Client: The target is an acetyltransferase domain protein from Kurthia. The site sets greasy strand residues beside an acidic loop and helix, so a binder has to cover nonpolar surface while accommodating nearby charges. How does this 80-residue minibinder handle that?

Target sequence: MIIVHTENEELIVELMHEAFKEYMNPPSSAIMETERDVKKALARGQKAIVGLNNEGPVAMARYEIKEGTLTFSRVSVLPTQRGKGYAKKLVAHLENIAKQQSVQWIACDVRANESRNVHLYESYGMHIESTFETTNLLGHQMPVVHMKKKVQAQVESYAVQS

Starting binder: MKKLNLELVYANDKFMVYKIGDIPAEFPRDSEKQVKQLAKKLKSDIKSIEVSKAINKDGEERSLLTVETKDGEKAEVFLA

Predicted structure:
Amino acid sequence: MIIVHTENEELIVELMHEAFKEYMNPPSSAIMETERDVKKALARGQKAIVGLNNEGPVAMARYEIKEGTLTFSRVSVLPTQRGKGYAKKLVAHLENIAKQQSVQWIACDVRANESRNVHLYESYGMHIESTFETTNLLGHQMPVVHMKKKVQAQVESYAVQS
Amino acid sequence: MKKLNLELVYANDKFMVYKIGDIPAEFPRDSEKQVKQLAKKLKSDIKSIEVSKAINKDGEERSLLTVETKDGEKAEVFLA
Repeated sequence: MIIVHTENEELIVELMHEAFKEYMNPPSSAIMETERDVKKALARGQKAIVGLNNEGPVAMARYEIKEGTLTFSRVSVLPTQRGKGYAKKLVAHLENIAKQQSVQWIACDVRANESRNVHLYESYGMHIESTFETTNLLGHQMPVVHMKKKVQAQVESYAVQS
Repeated sequence: MKKLNLELVYANDKFMVYKIGDIPAEFPRDSEKQVKQLAKKLKSDIKSIEVSKAINKDGEERSLLTVETKDGEKAEVFLA
């Protein structure tokens, strides 16, 4: 999978909506986000990466860097392309961006009831830092976990200070 | 004199993805000539490629290509 930055709000929305359209308990706020909303987020400094395979664009994630933390969101993999490790590859790429920019943490917020996503990020080495509540699209309180991983400085192989 | 390798990864009617050397980036579909010309002018390995939206001299919003080489060469080109 080849990963590039994109400012193409149409591509971002297409991948995001396709990945999130199956969430019905409750529906994800991702399906309500428009190209205009994405354009505004990019203008405020949010960034997006897209992953491509030989069939074209198949995965996307959005992120922002603030106060020593890279927070990623809307990790999207086309339903027909799941099970290939693409979500982990996107997160690994975001961690590399964080390393290159000397950022200390990567983080995300995940609905507590999305156990597959929580498990996915735990398997990548992220841990639950805290839990908070937010209001879902149906007006009900919904628990969300804040997950994070410390970005480790690149280990120099047997570097000797002499 | 070696020139950077240019590989087309993906294209549709709105954008394309090229690798320039080892670095992939997304470009507007109508900027292919400018991307190819830039790849021929660069003389050293690429450190970074960024494509962003910016206002050109005529007040129009266009894609701005920013490239930095590993030896510190920097270039900015408005794409079509």

Consultant: All structures and binding effects here are predictions, not measurements, and may be mistaken. Binder V9, Y10, V17 and P24 cover a patch formed by target I2, V4, L52, G56 and P57. Binder F15 rests on target L11, binder K14 forms a salt bridge with target E10, and binder E26 hydrogen-bonds to target T6.

Client: The first trial is K14L+V17R+A25V, in a loop and strands 2 and 3. What happens?

Consultant: It is predicted to be severely damaging. Binder K14 pairs with target E10 in the starting design, V17 lies against target V4 and L52, and A25 grazes target V4, but the variant cannot be placed reliably. Losing a salt bridge and pushing arginine into a greasy patch could both hurt, though neither is isolated. The start remains the parent sequence, the design on which the next change is made.

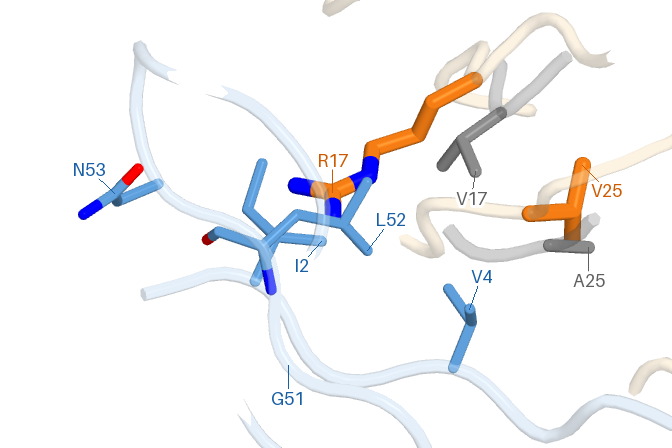
V17R and A25V are laid onto the earlier pose near target I2, V4 and L52, with old side chains gray, new ones orange and target residues blue. Only one of the repeated predictions is pictured each time, with dashes for its possible hydrogen bonds; the text follows the consensus of the predictions, so the two can differ.

Client: What about E26M, in strand 3?

Consultant: That is predicted to stabilize the complex. Glutamate touches only target T6, whereas methionine gives up the hydrogen bond and lies across target V4, T6 and L11. Binder F15 also gains contact with target P57. A flexible nonpolar chain probably suits this largely hydrophobic spot better than a carboxylate. E26M joins the parent sequence.

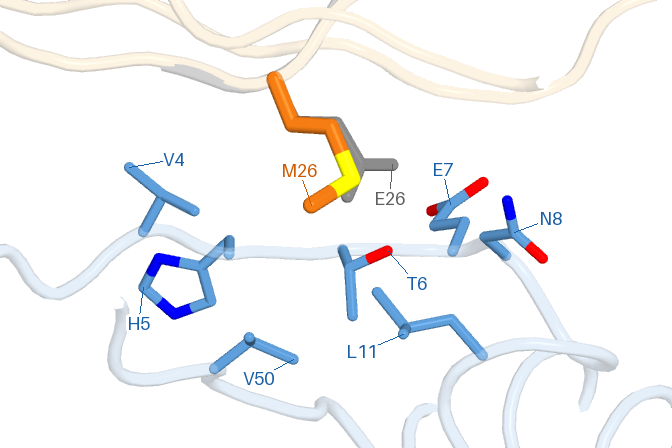
E26M is shown with target V4, T6 and L11.

Client: And Y10L, in strand 1?

Consultant: The change is predicted to be deleterious. The tyrosine ring covers target L52, G56 and P57, which leucine only brushes, and binder V17 loses its hold on target L52. Gains elsewhere, including a salt bridge from binder E50 to target K47, apparently do not compensate. Being hydrophobic seems insufficient here, and tyrosine stays.

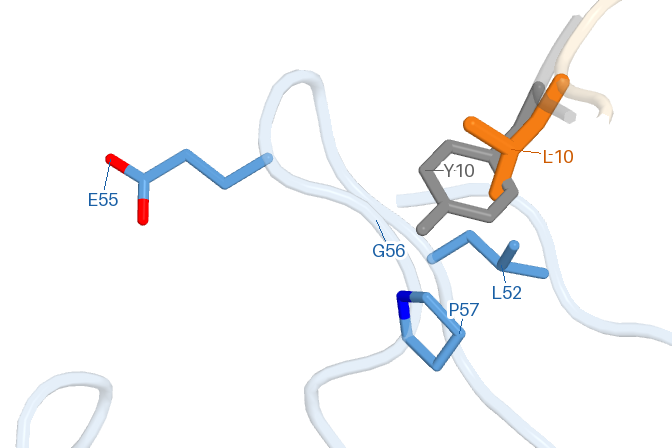
Y10L appears beside target L52, G56 and P57.

Client: How does Y10K compare with the parent sequence?

Consultant: It is predicted to destabilize the complex greatly. Lysine still reaches target L52 and adds a hydrogen bond to the backbone of target N54, but it leaves G56 and P57 uncovered. A thin, charged chain is probably a poor substitute for a broad ring, and the change is dropped.

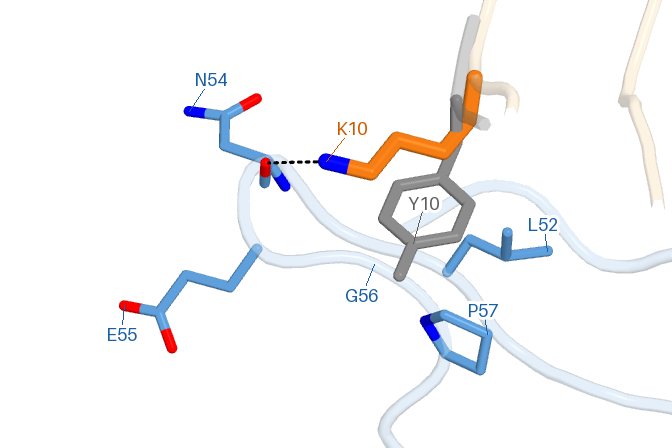
Y10K is drawn with target L52, N54, G56 and P57.

Client: What does V17T do in strand 2?

Consultant: It is predicted to be damaging. Valine sits against target L52, while threonine only skims V4 and L52. The two side chains have similar shapes, so the likely cost is placing a hydroxyl, which prefers water, against hydrocarbon. The parent sequence keeps valine.

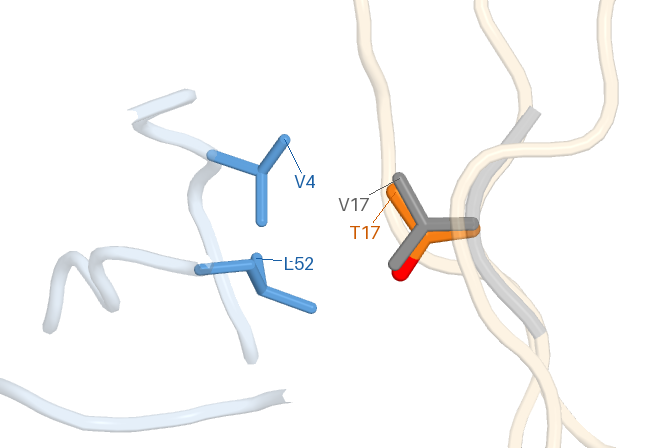
V17T is shown near target V4 and L52.

Client: Next comes S44E+R62K+A80Q, with position 62 in strand 5 and the others in loops.

Consultant: Together they are predicted to be beneficial. None of these positions touches the target consistently before or after, so the contacts do not explain the gain, and no single change can take the credit. All three enter the parent sequence.

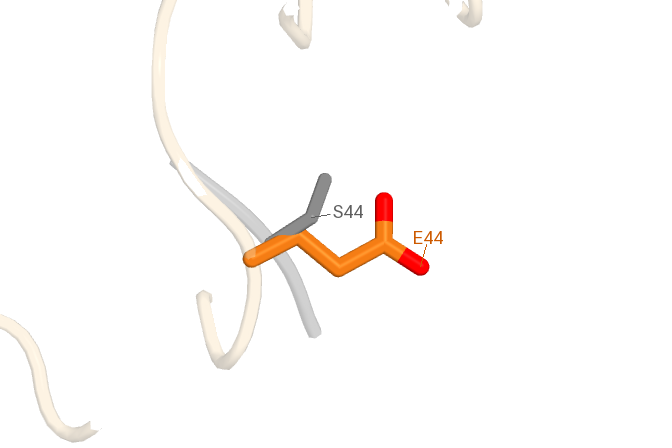
S44E is shown with no target residue close enough to draw.

Client: Back in strand 3, what about M26I?

Consultant: That is predicted to destabilize the complex. Isoleucine keeps target V4 and T6 but loses L11, although binder K14 gains packing against target E10. The shorter, branched chain appears to lack methionine's reach, and it is not kept.

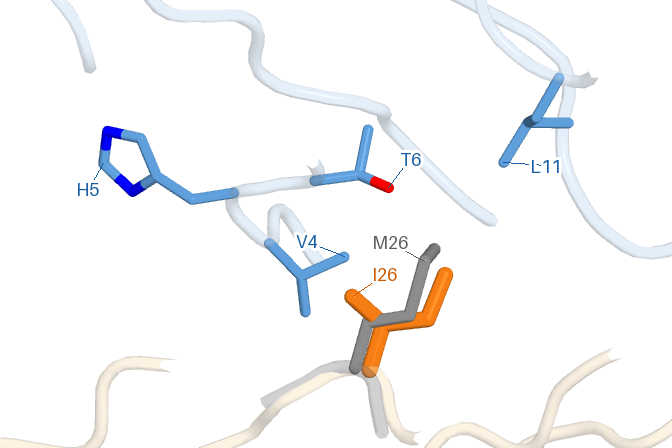
M26I appears with target V4, T6 and L11.

Client: And M26V?

Consultant: This one is predicted to be strongly deleterious. Where methionine spans target V4, T6 and L11, the valine variant yields no dependable binding arrangement, so its contacts cannot be read. Valine is shorter still than isoleucine, which fits the idea that reach matters. Methionine stays.

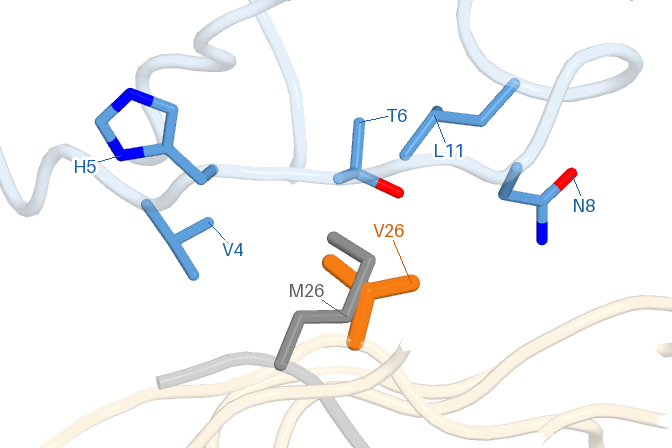
M26V is drawn near target V4, T6 and L11.

Client: What is the outcome for Y10F?

Consultant: It is predicted to be neutral. Phenylalanine covers target L52, G56 and P57 just as tyrosine does. Taken with the leucine and lysine trials, this suggests that the flat ring does the work and the hydroxyl adds little. Glycine and proline often offer good surfaces for aromatic faces. The parent sequence retains Y10.

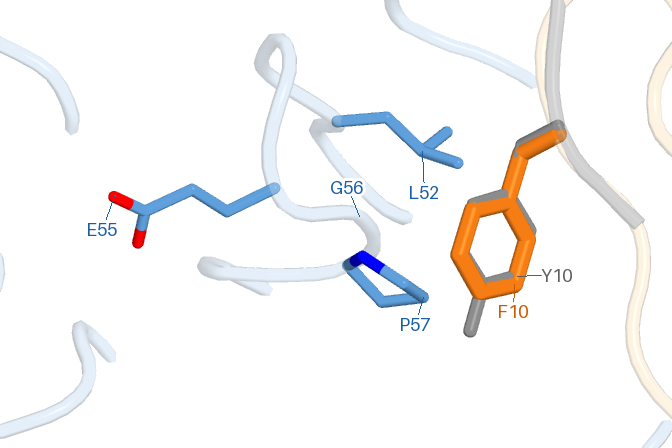
Y10F is shown against target L52, G56 and P57.

Client: How about K53M, in strand 4?

Consultant: The change is predicted to be damaging. Methionine preserves the packing against target E7 and the hydrogen bond made by its own backbone. It loses lysine's hydrogen bond to the E7 backbone and the salt bridge with target E9. This acidic edge probably rewards the charged amine, so lysine remains.

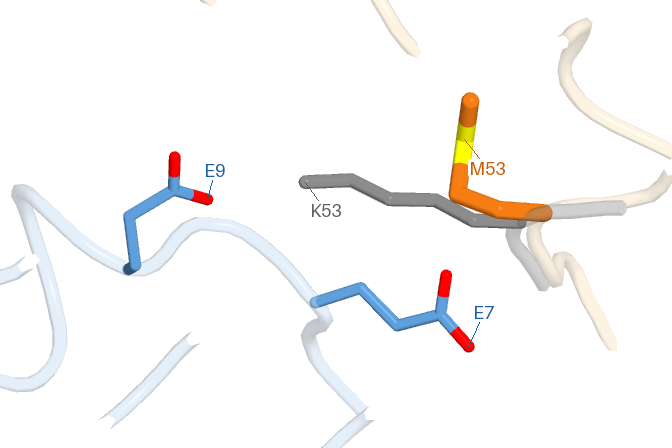
K53M appears beside target E7 and E9.

Client: And E50T, on the same strand?

Consultant: It is predicted to be tolerated, with no clear gain. Glutamate makes only glancing contact with target K47, and threonine makes none that persists. The position seems peripheral, and the parent sequence is unchanged.

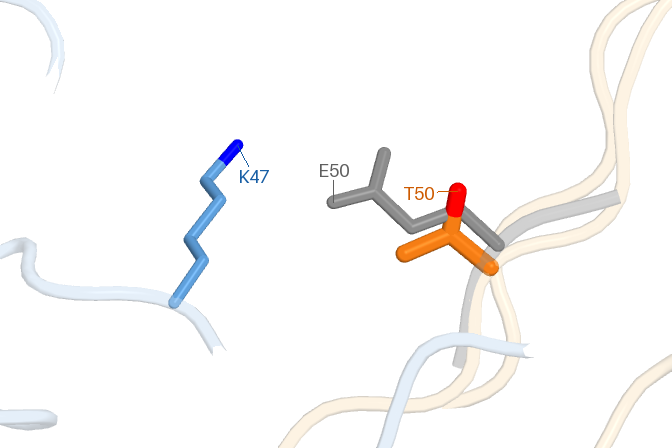
E50T is drawn with target K47.

Client: What happens with M26Q?

Consultant: It is predicted to destabilize the complex severely. Glutamine touches and hydrogen-bonds to target T6, much like the original glutamate, but abandons V4 and L11. A salt bridge from binder E61 to target K39 also disappears. Glutamine is about as long as methionine, so the position seems to need nonpolar character as well as length. The change is discarded.

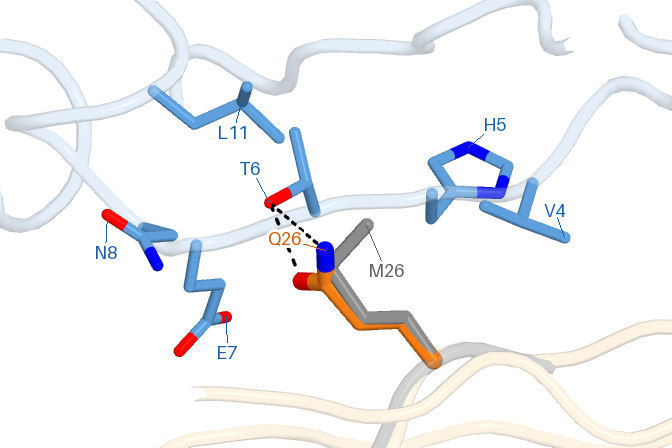
M26Q is shown among target V4, T6 and L11.

Client: What about its strand 3 neighbour, with A25L?

Consultant: That is predicted to be advantageous. Leucine, like alanine, only grazes target V4, so its own contacts do not explain the gain. Elsewhere, binder K53 trades its hydrogen bonds with target E7 for a salt bridge, binder E60 pairs with target K39, and binder K62 hydrogen-bonds to the E7 backbone. Binder V17 loses its packing on target L52. The benefit may come indirectly from this rearrangement, and A25L joins the parent sequence.

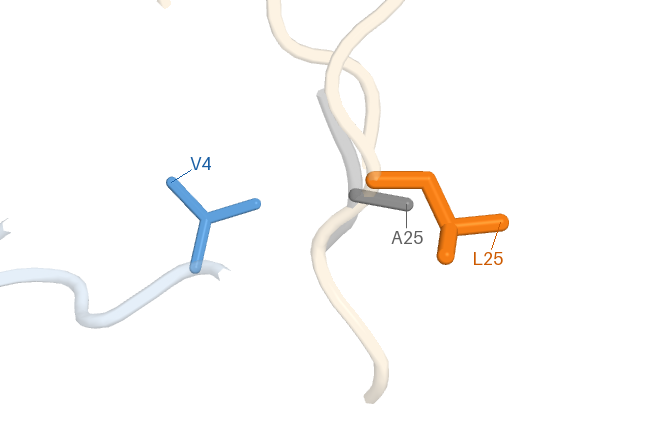
A25L appears next to target V4.

Client: How does L25I+K53R+Q80A fare?

Consultant: The combination is predicted to be highly deleterious. Binder position 25 still skims target V4, but R53 lacks lysine's salt bridge to target E7. A80 loses the hydrogen bond and packing that Q80 now makes with target N8 in the parent sequence. The binder also shifts, separating its E60 from target K39 and its K62 from target E7 and E9. The polar network seems to unravel, though no one change can be blamed. None is kept.

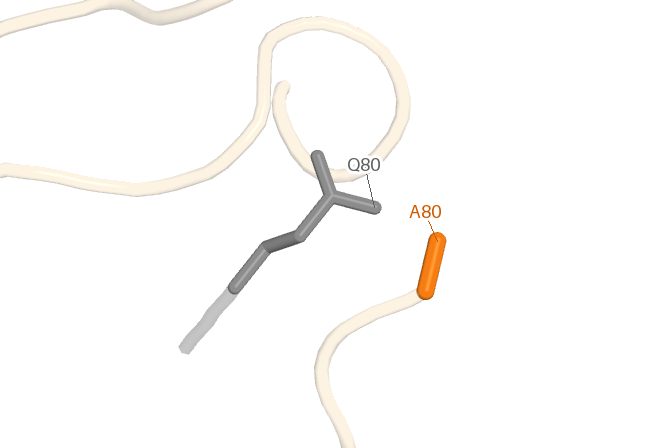
Q80A is shown with the old binder laid onto the new pose and no target residue near enough to draw.

Client: And F15Q, in strand 2?

Consultant: It is predicted to be damaging. Phenylalanine bridges target L11 and P57, whereas glutamine only brushes N8 and L11. Binder V17 regains target L52, and the backbone of binder Q80 hydrogen-bonds to target T6, but these apparently cannot replace the ring's nonpolar cover. F15 stays.

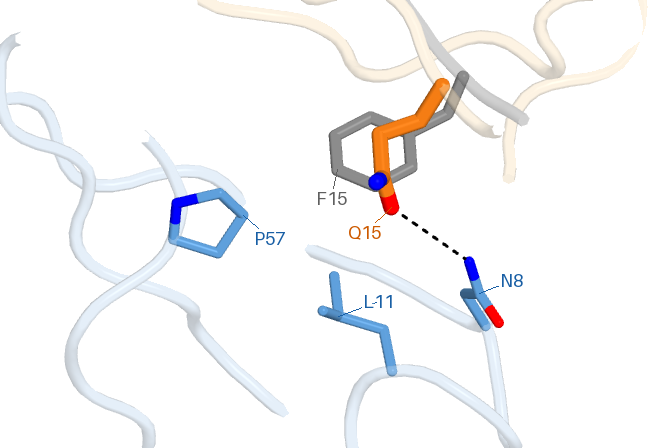
F15Q is drawn with target N8, L11 and P57.

Client: Which design comes out best overall?

Consultant: The one carrying A25L+E26M+S44E+R62K+A80Q. It is predicted to form a far more stable complex than the start, with a confidently modelled interface.

Final binder: MKKLNLELVYANDKFMVYKIGDIPLMFPRDSEKQVKQLAKKLKEDIKSIEVSKAINKDGEEKSLLTVETKDGEKAEVFLQ

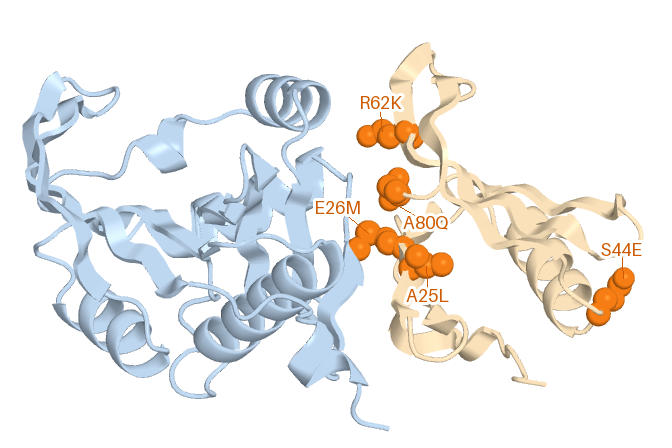
The whole final complex has the target in pale blue and the binder in pale orange, with side chains that differ from the start as orange spheres.

Client: So what does this target want from a binder?

Consultant: The predictions favor a nonpolar centre with a polar rim. In the centre, they favor long, flexible methionine at binder position 26 to span target V4, T6 and L11. They also favor an aromatic ring at binder 10 for target L52, G56 and P57, and phenylalanine at binder 15 for target L11 and P57. Binder V9 and P24 cover target I2 but are untested, and leucine at binder 25 seems to help indirectly.

At the rim, the modelled binder sets K14, K53 and K62 against target E10, E7 and E9, and E60 against target K39. Its S63 and Q80 hydrogen-bond to target E7 and N8. Of these rim positions, only K53 is tested alone.

The predictions disfavor shorter branched or polar side chains at binder 26, losing the ring at 10 or 15, adding polarity at 17, and removing the charge at 53. In the centre, a new hydrogen bond is not expected to repay lost nonpolar packing.